Engineer: The target is the CSON005418 protein from Culicoides: MCDEEEIIEWKTEAQGVINDVKAHVSSIEVSAVLESNERKIYLNVVTLEDEKYCIRLDNEGFIVVGKEFDTTNLEDEESQVFETPYSLLSSISKKFTESFGNRLISELNKLQQN

The starting nanobody, numbered sequentially, is: QVQLVESGGGSVQAGGSLRLSCAASGNTLSDKAIGWFRQAPGKEREGVAALFWGSSIIYYADSVKGRFTVSLDNAKNTVYLQMNSLKPEDTALYYCAAVDASGNMFENLEKREAYWGQGTQVTVSA

A model of the two together, with the target as the first chain:
């Protein structure tokens, strides 16, 4: 019995997001309380400003759904959808933008002009 | 194959403005990290601005913050650098670079194929 093609891709996508941005936030983890399914997954973030957010990731992108861990009280509002985690985090965290931007220019400075 | 062409350089008096363009051909700048750099004679290359295409994330070096602004034109596949309140210290060869930033953006970035323009000269007289 093999159901490999039905394995949740969202946990893999979420781990990729976490790896991409973890150096630029205080913490980011998949919610252990809010259930993921084939359509969505939830992430809990603490920004470098020490502010908490709950974020939903689905096929439309990234959406702030709460301003505390494991909360979805903002899901019923017309929230802005971001295509990338970088866009979302830069909208809620100035220190993310500064940290990410500093890393970006540092890496670009390593490029060879040949 | 992406090719980058800078334009918009020239001579200007201190306090003036110039707008540089970095136009891409051969492929789109979507999903690329783009940097604006400058190098004056006898000095090391300085990164002045960096962005990830299509995001709100734009970095500016402290030396240009508040004076330089980056903007994008998707239809023209072009990145602009608006330079205001220019100083003689801004005199340099300005050029852009792009690198594929898909996937894990920062892993092995220096090993990816980078595209460089030839540069455009900016000269600011006192």
């Amino acid at each position: 019995m093999c159901d490999e093609e039905e394995i949740i891709e969202w946990k893999t996508e979420a781990q990729g997001v976490i790896n991409d941005v973890k150096a630029h936030v205080s913490s980011i983890e998949v919610s252990a309380v809010l259930e993921s399914n084939e359509r969505k997954i939830y992430l809990n973030v603490v920004t470098l400003e020490d502010e908490k957010y709950c974020i939903r990731l689905d096929n439309e992108g990234f959406i702030v759904v709460g301003k505390e861990f494991d909360t979805t009280n903002l899901e019923d509002e017309e929230s802005q959808v971001f295509e990338t985690p970088y866009s979302l985090l830069s909208s809620i965290s100035k220190k993310f933008t500064e940290s990410f931007g500093n890393r970006l220019i540092s890496e670009l400075n390593k490029l060879q002009q040949n | 194959q992406v090719q980058l062409v800078e334009s918009g350089g020239g001579s200007v008096q201190a306090g003036g403005s110039l707008r540089l363009s970095c136009a891409a051909s051969g492929n789109t700048l979507s999903d690329k990290a783009i940097g604006w750099f400058r190098q004056a004679p006898g000095k090391e290359r300085e990164g002045v601005a960096a962005l990830f295409w299509g995001s709100s994330i734009i970095y500016y070096a402290d030396s240009v913050k508040g004076r330089f602004t980056v903007s994008l034109d998707n239809a023209k596949n072009t990145v602009y650098l608006q330079m205001n309140s220019l100083k003689p210290e801004d005199t340099a060869l300005y050029y852009c670079a792009a690198v594929d930033a898909s996937g894990n953006m920062f892993e092995n970035l220096e090993k990816r194929e980078a595209y460089w323009g030839q540069g455009t000269q900016v000269t600011v007289s006192a």

Analyst: All structures and binding outcomes here are computed predictions, not measurements.

Engineer: The binder's G103, in CDR3, grazes target D20 and Y86. Is G103K predicted to help, hurt or be neutral?

Analyst: Neutral. The lysine forms a salt bridge with target E13, but that brings no clear gain, so the starting design stays.

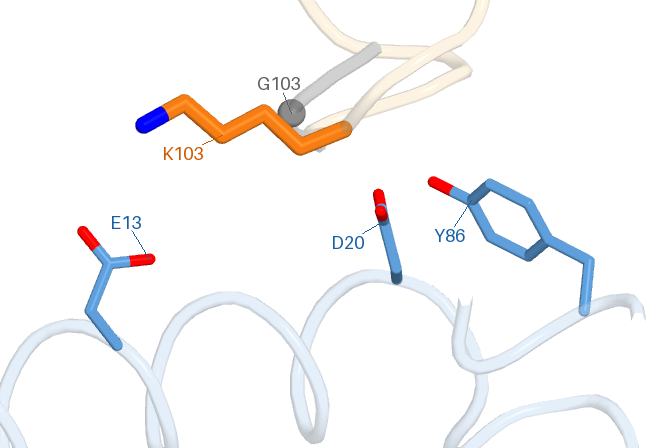
G103K near target E13, D20 and Y86, with the old side chain gray (overlaid on the new pose), the new one orange and target residues blue. Dashes in these pictures mark polar contacts in a single prediction; the text follows the consensus of the predictions, so the two can differ.

Engineer: S55 in CDR2 has no steady target contact. Is S55T predicted to bind more poorly than the best design so far?

Analyst: No, equivalently. Threonine finds no lasting partner either.

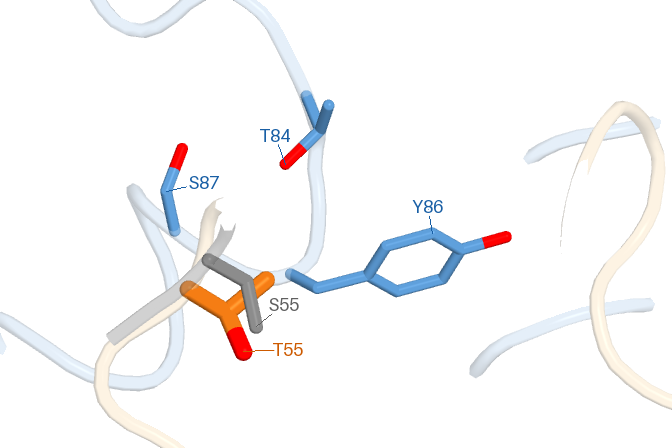
S55T near target T84, Y86 and S87.

Engineer: G35 in CDR1 brushes target L108, while Y59 in CDR2 rests against target G101, N102 and I105. With G35Y and Y59G, is predicted binding increased, decreased or unchanged?

Analyst: Unchanged. Y35 packs against target L108 and hydrogen-bonds to its backbone, while G59 keeps only faint contact and binder F37 loses target L108 and N109. Gains and losses may cancel.

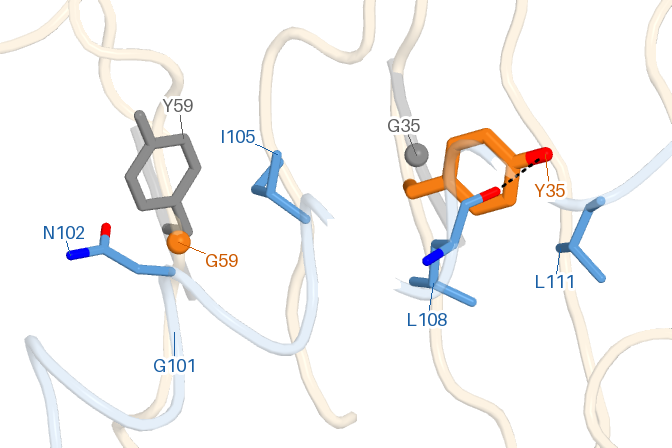
G35Y and Y59G near target G101, N102, I105 and L108.

Engineer: How does the prediction rate Y59V alone, replacing that same ring?

Analyst: Neutral. Valine still covers target G101 and I105, suggesting the ring is dispensable.

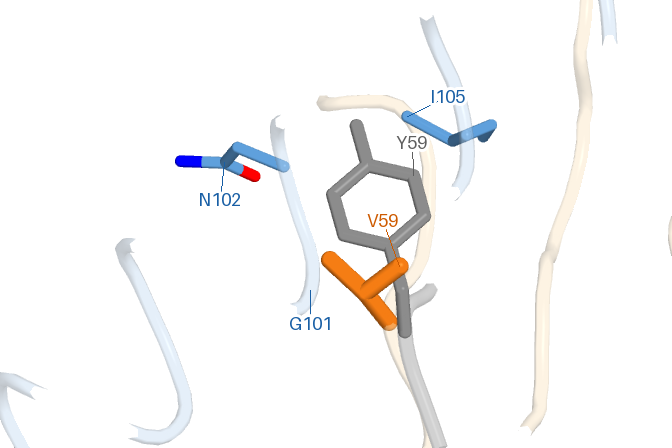
Y59V near target G101, N102 and I105.

Engineer: F52 in CDR2 leans on target Y86. Does pairing F52Y with Y59V give a poorer predicted binder?

Analyst: No, an equivalent one. Y52 keeps target Y86 and reaches T84, while V59 sits as before. The aromatic contact survives, but the added reach brings no evident benefit.

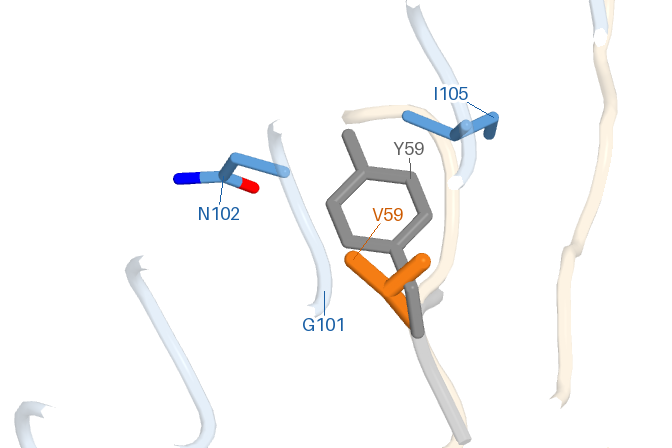
Y59V near target G101, N102 and I105.

Engineer: In CDR1, K32 has no steady contact and I34 skims target L108. How do K32Y and I34T affect predicted binding?

Analyst: It is unchanged. Neither new side chain engages the target, so these positions probably contribute little directly.

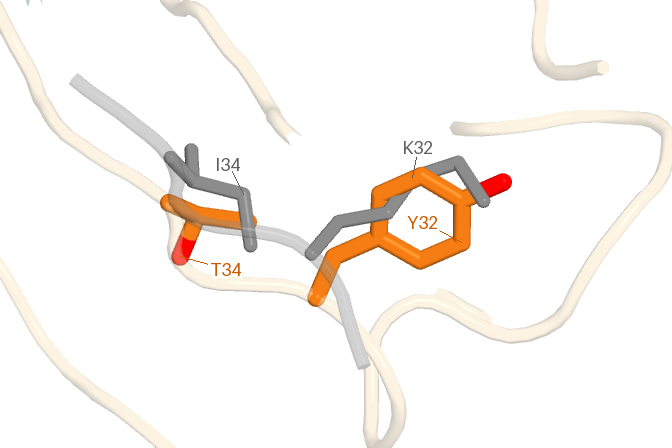
K32Y and I34T, with no target residue close enough to draw.

Engineer: S56 in CDR2 lightly touches target S87. Is S56D, together with I34T, expected to help or hurt?

Analyst: Neither. Aspartate only grazes that same serine, and T34 again has no partner. None of the substitutions so far is kept.

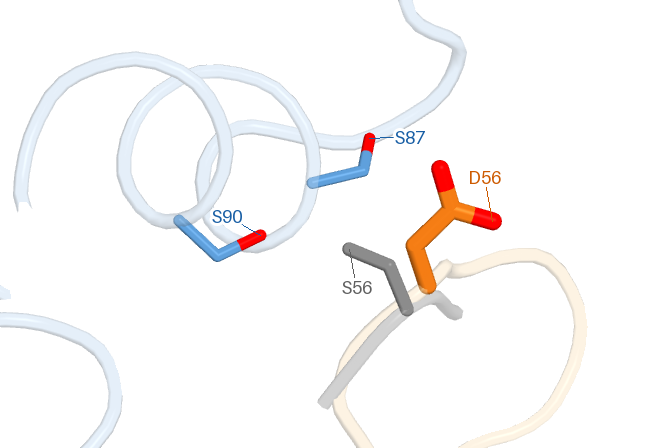
S56D near target S87 and S90.

Engineer: Back to Y59, which lies against target G101, N102 and I105. Is Y59S a poorer predicted binder?

Analyst: No, about equal. Serine gives up target I105 but keeps G101 and hydrogen-bonds to N102, perhaps trading packing for a polar contact.

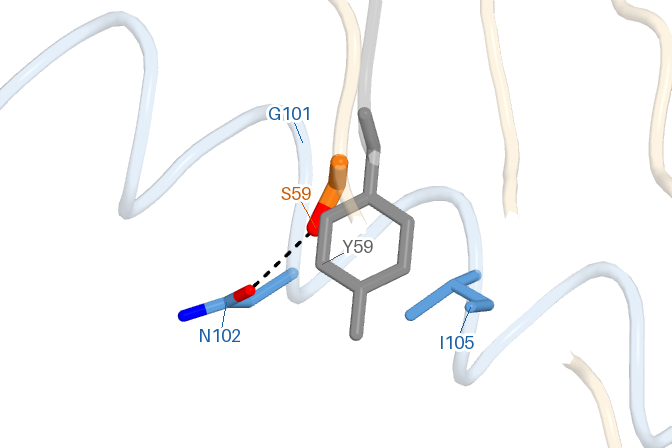
Y59S near target G101, N102 and I105.

Engineer: W53 in CDR2 has no steady target contact. How would you classify the predicted effect of W53D on binding?

Analyst: Greatly increased, making this the best design so far. Aspartate hydrogen-bonds to target T84 and packs against T84 and Y86, while binder S56 gains a backbone hydrogen bond to target S90. A small hydrogen-bond acceptor probably lets the loop settle where the bulky tryptophan could not. Later designs carry D53.

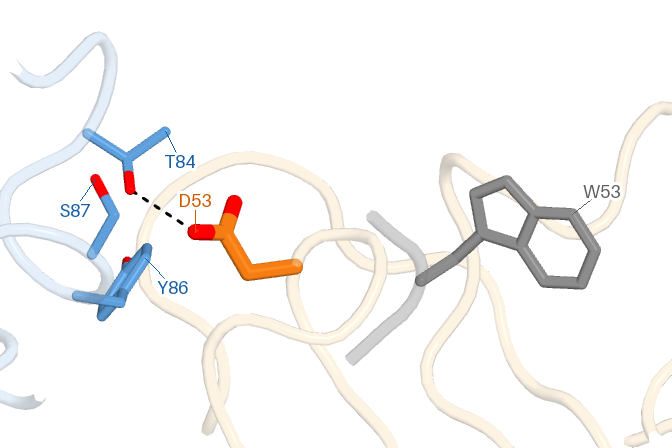
W53D near target T84, Y86 and S87, with the old binder overlaid on the new pose.

Engineer: F52 now nestles against target Y86, F100 and L104. How does F52S rate in the prediction?

Analyst: It hurts. Serine only brushes target L104, and is probably too small and polar to cover this hydrophobic patch.

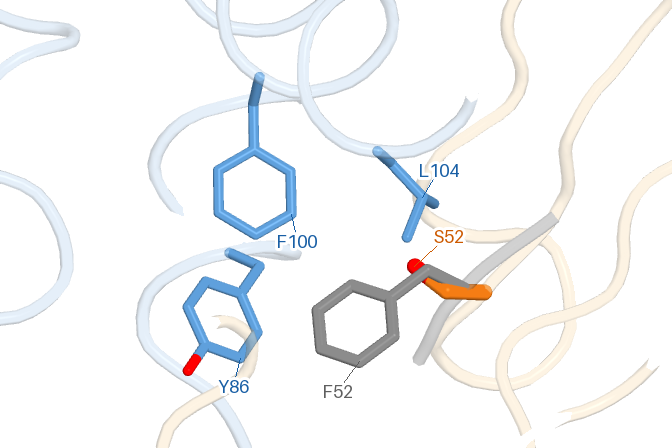
F52S near target Y86, F100 and L104.

Engineer: V99 in CDR3 contacts target L108 and L111. Is V99D predicted to be a poorer binder?

Analyst: Yes, far poorer. Aspartate still lies against both leucines, likely burying a charge with nothing to compensate for the water it sheds. Binder R45 also loses backbone hydrogen bonds with target N109 and L111.

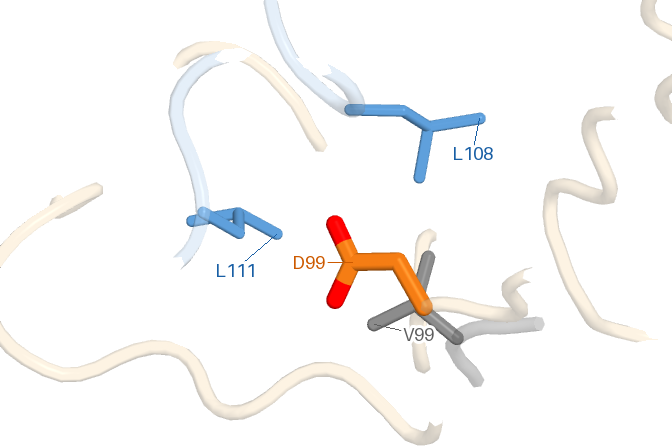
V99D near target L108 and L111.

Engineer: S56 contacts target S87 and S90, and F106 in CDR3 packs against target F100, R103, L104 and E107. What happens to predicted binding with S56G and F106Y?

Analyst: It decreases sharply. G56 loses its contacts, and binder D53 lets go of target T84. Y106 hydrogen-bonds to the backbone of target F100 but loses L104. A looser CDR2, a displaced ring or both could be responsible.

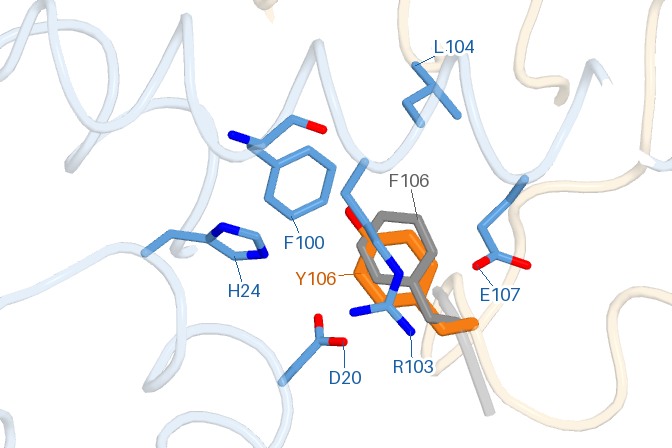
F106Y near target F100, R103, L104 and E107.

Engineer: I58 in CDR2 grazes target T97, and binder L109 in CDR3 rests on target E107. Are I58D and L109I expected to help or hurt?

Analyst: They are neutral and are not kept. Both contacts persist, probably because position 58 is peripheral and isoleucine resembles leucine.

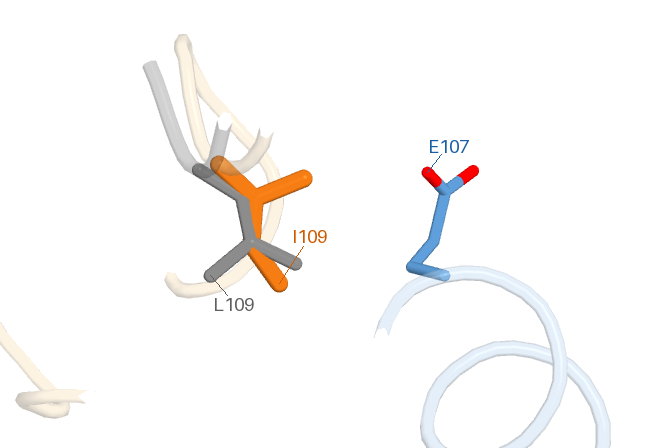
L109I near target E107.

Engineer: In CDR3, G103 skims target Y86 and N104 lies against target D20. With G103K and N104Y, is the design a poorer predicted binder?

Analyst: No, a better one, and it becomes the best design so far, carrying both forward. K103 forms a salt bridge with target E13. Y104 hydrogen-bonds to that glutamate's side chain and backbone and spreads over target G16, V17 and D20, plausibly widening the interface. G103K alone was neutral on the starting design, but N104Y is never tested alone, so the credit stays with the pair.

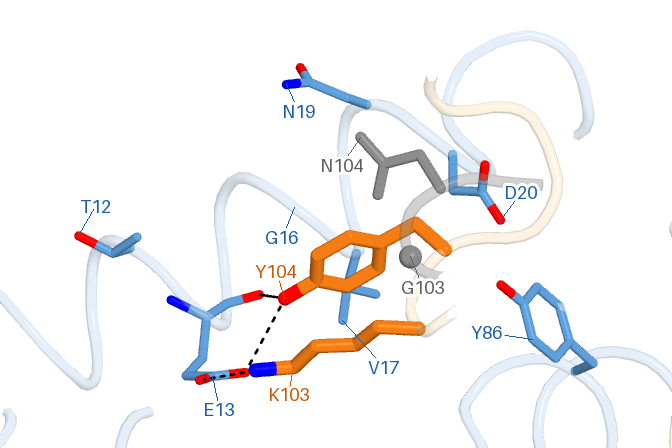
G103K and N104Y near target E13, G16, V17 and D20.

Engineer: M105 in CDR3 packs against target F100 and L104, and its backbone hydrogen-bonds to target D20 and Y86. Does M105L increase or decrease predicted binding?

Analyst: It decreases it. Leucine retains target F100 and D20 but loses L104 and Y86, and binder Y104 loses a hydrogen bond to target E13. The branched side chain may fit less well than flexible methionine, shifting the loop.

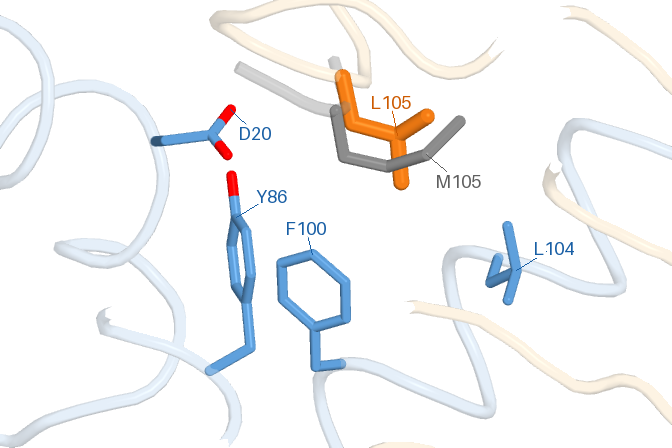
M105L near target D20, Y86, F100 and L104.

Engineer: How does the prediction rate M105L combined with F52W, at the ring touching target Y86, F100 and L104?

Analyst: It hurts. W52 keeps target Y86 and F100 but loses L104, which L105 does reach here. The bond from position 105 to target Y86 is again missing. M105L hurts alone, so tryptophan cannot be blamed separately.

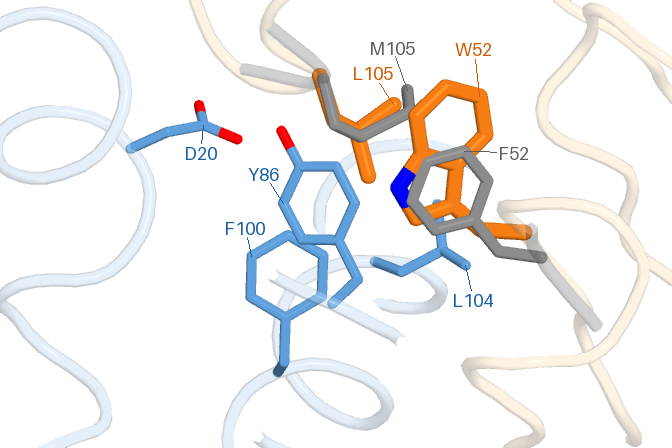
F52W and M105L near target D20, Y86, F100 and L104.

Engineer: D53 holds target T84 and Y86, while F106 contacts target D20, F100, R103, L104 and E107. Do D53M and F106I give a poorer predicted binder?

Analyst: Yes, far poorer. Methionine makes no steady contact, and isoleucine loses target E107 and the backbone hydrogen bond to D20. Losing the polar anchor, the ring or both could explain it.

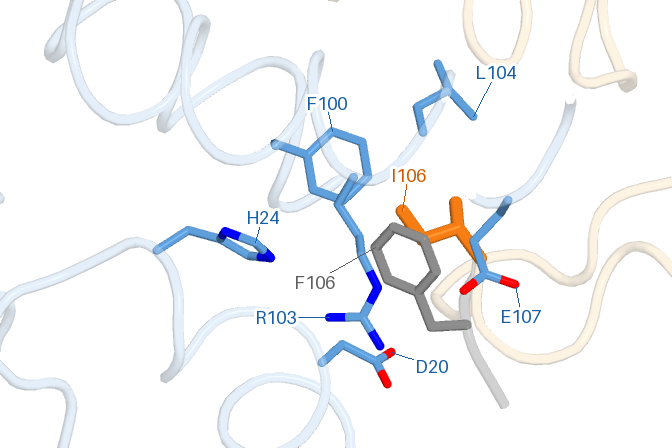
F106I near target D20, F100, R103, L104 and E107.

Engineer: F52 covers target Y86, F100 and L104, and binder L109 meets target E107. How would you classify predicted binding with F52L and L109P?

Analyst: Greatly decreased. Leucine keeps only target Y86, proline has no steady contact, and binder D53 loses its hydrogen bond to target T84. Reduced hydrophobic cover and a proline-constrained CDR3 may each contribute.

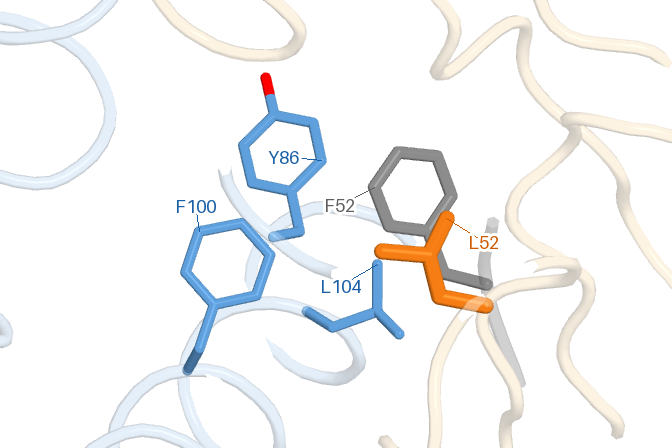
F52L near target Y86, F100 and L104.

Engineer: Which design is best overall?

Analyst: The one with W53D, G103K and N104Y, predicted to bind far better than the start: QVQLVESGGGSVQAGGSLRLSCAASGNTLSDKAIGWFRQAPGKEREGVAALFDGSSIIYYADSVKGRFTVSLDNAKNTVYLQMNSLKPEDTALYYCAAVDASKYMFENLEKREAYWGQGTQVTVSA

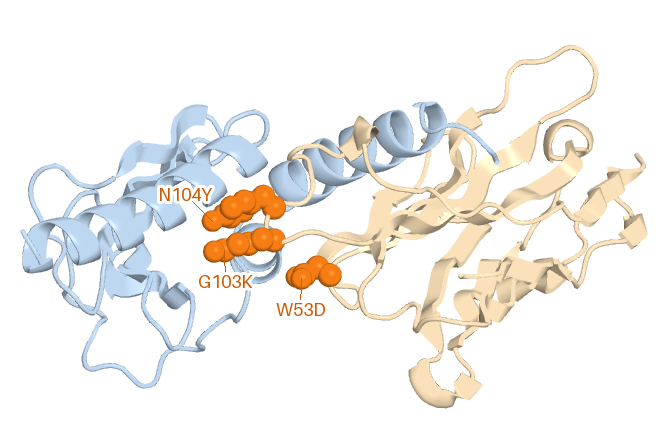
The final complex, with the target pale blue, the binder pale orange and side chains that differ from the start as orange spheres.

Engineer: What does this target want from a binder?

Analyst: The predictions favor hydrophobic cover over target Y86, F100, L104, L108 and L111, supplied by an aromatic ring at binder position 52, valine at 99, methionine at 105 and phenylalanine at 106, though 106 only changes alongside other substitutions. Framework F37 and R45 also engage the target around N109.

Around that core, they favor aspartate at binder position 53 facing target T84, and lysine at 103 with tyrosine at 104 facing target E13. Binder position 59 tolerates smaller side chains.

They disfavor a charge at binder position 99, a small polar residue at 52 and leucine at 105. Glycine at 56 and proline at 109 also warrant caution, although each appears only in a paired substitution.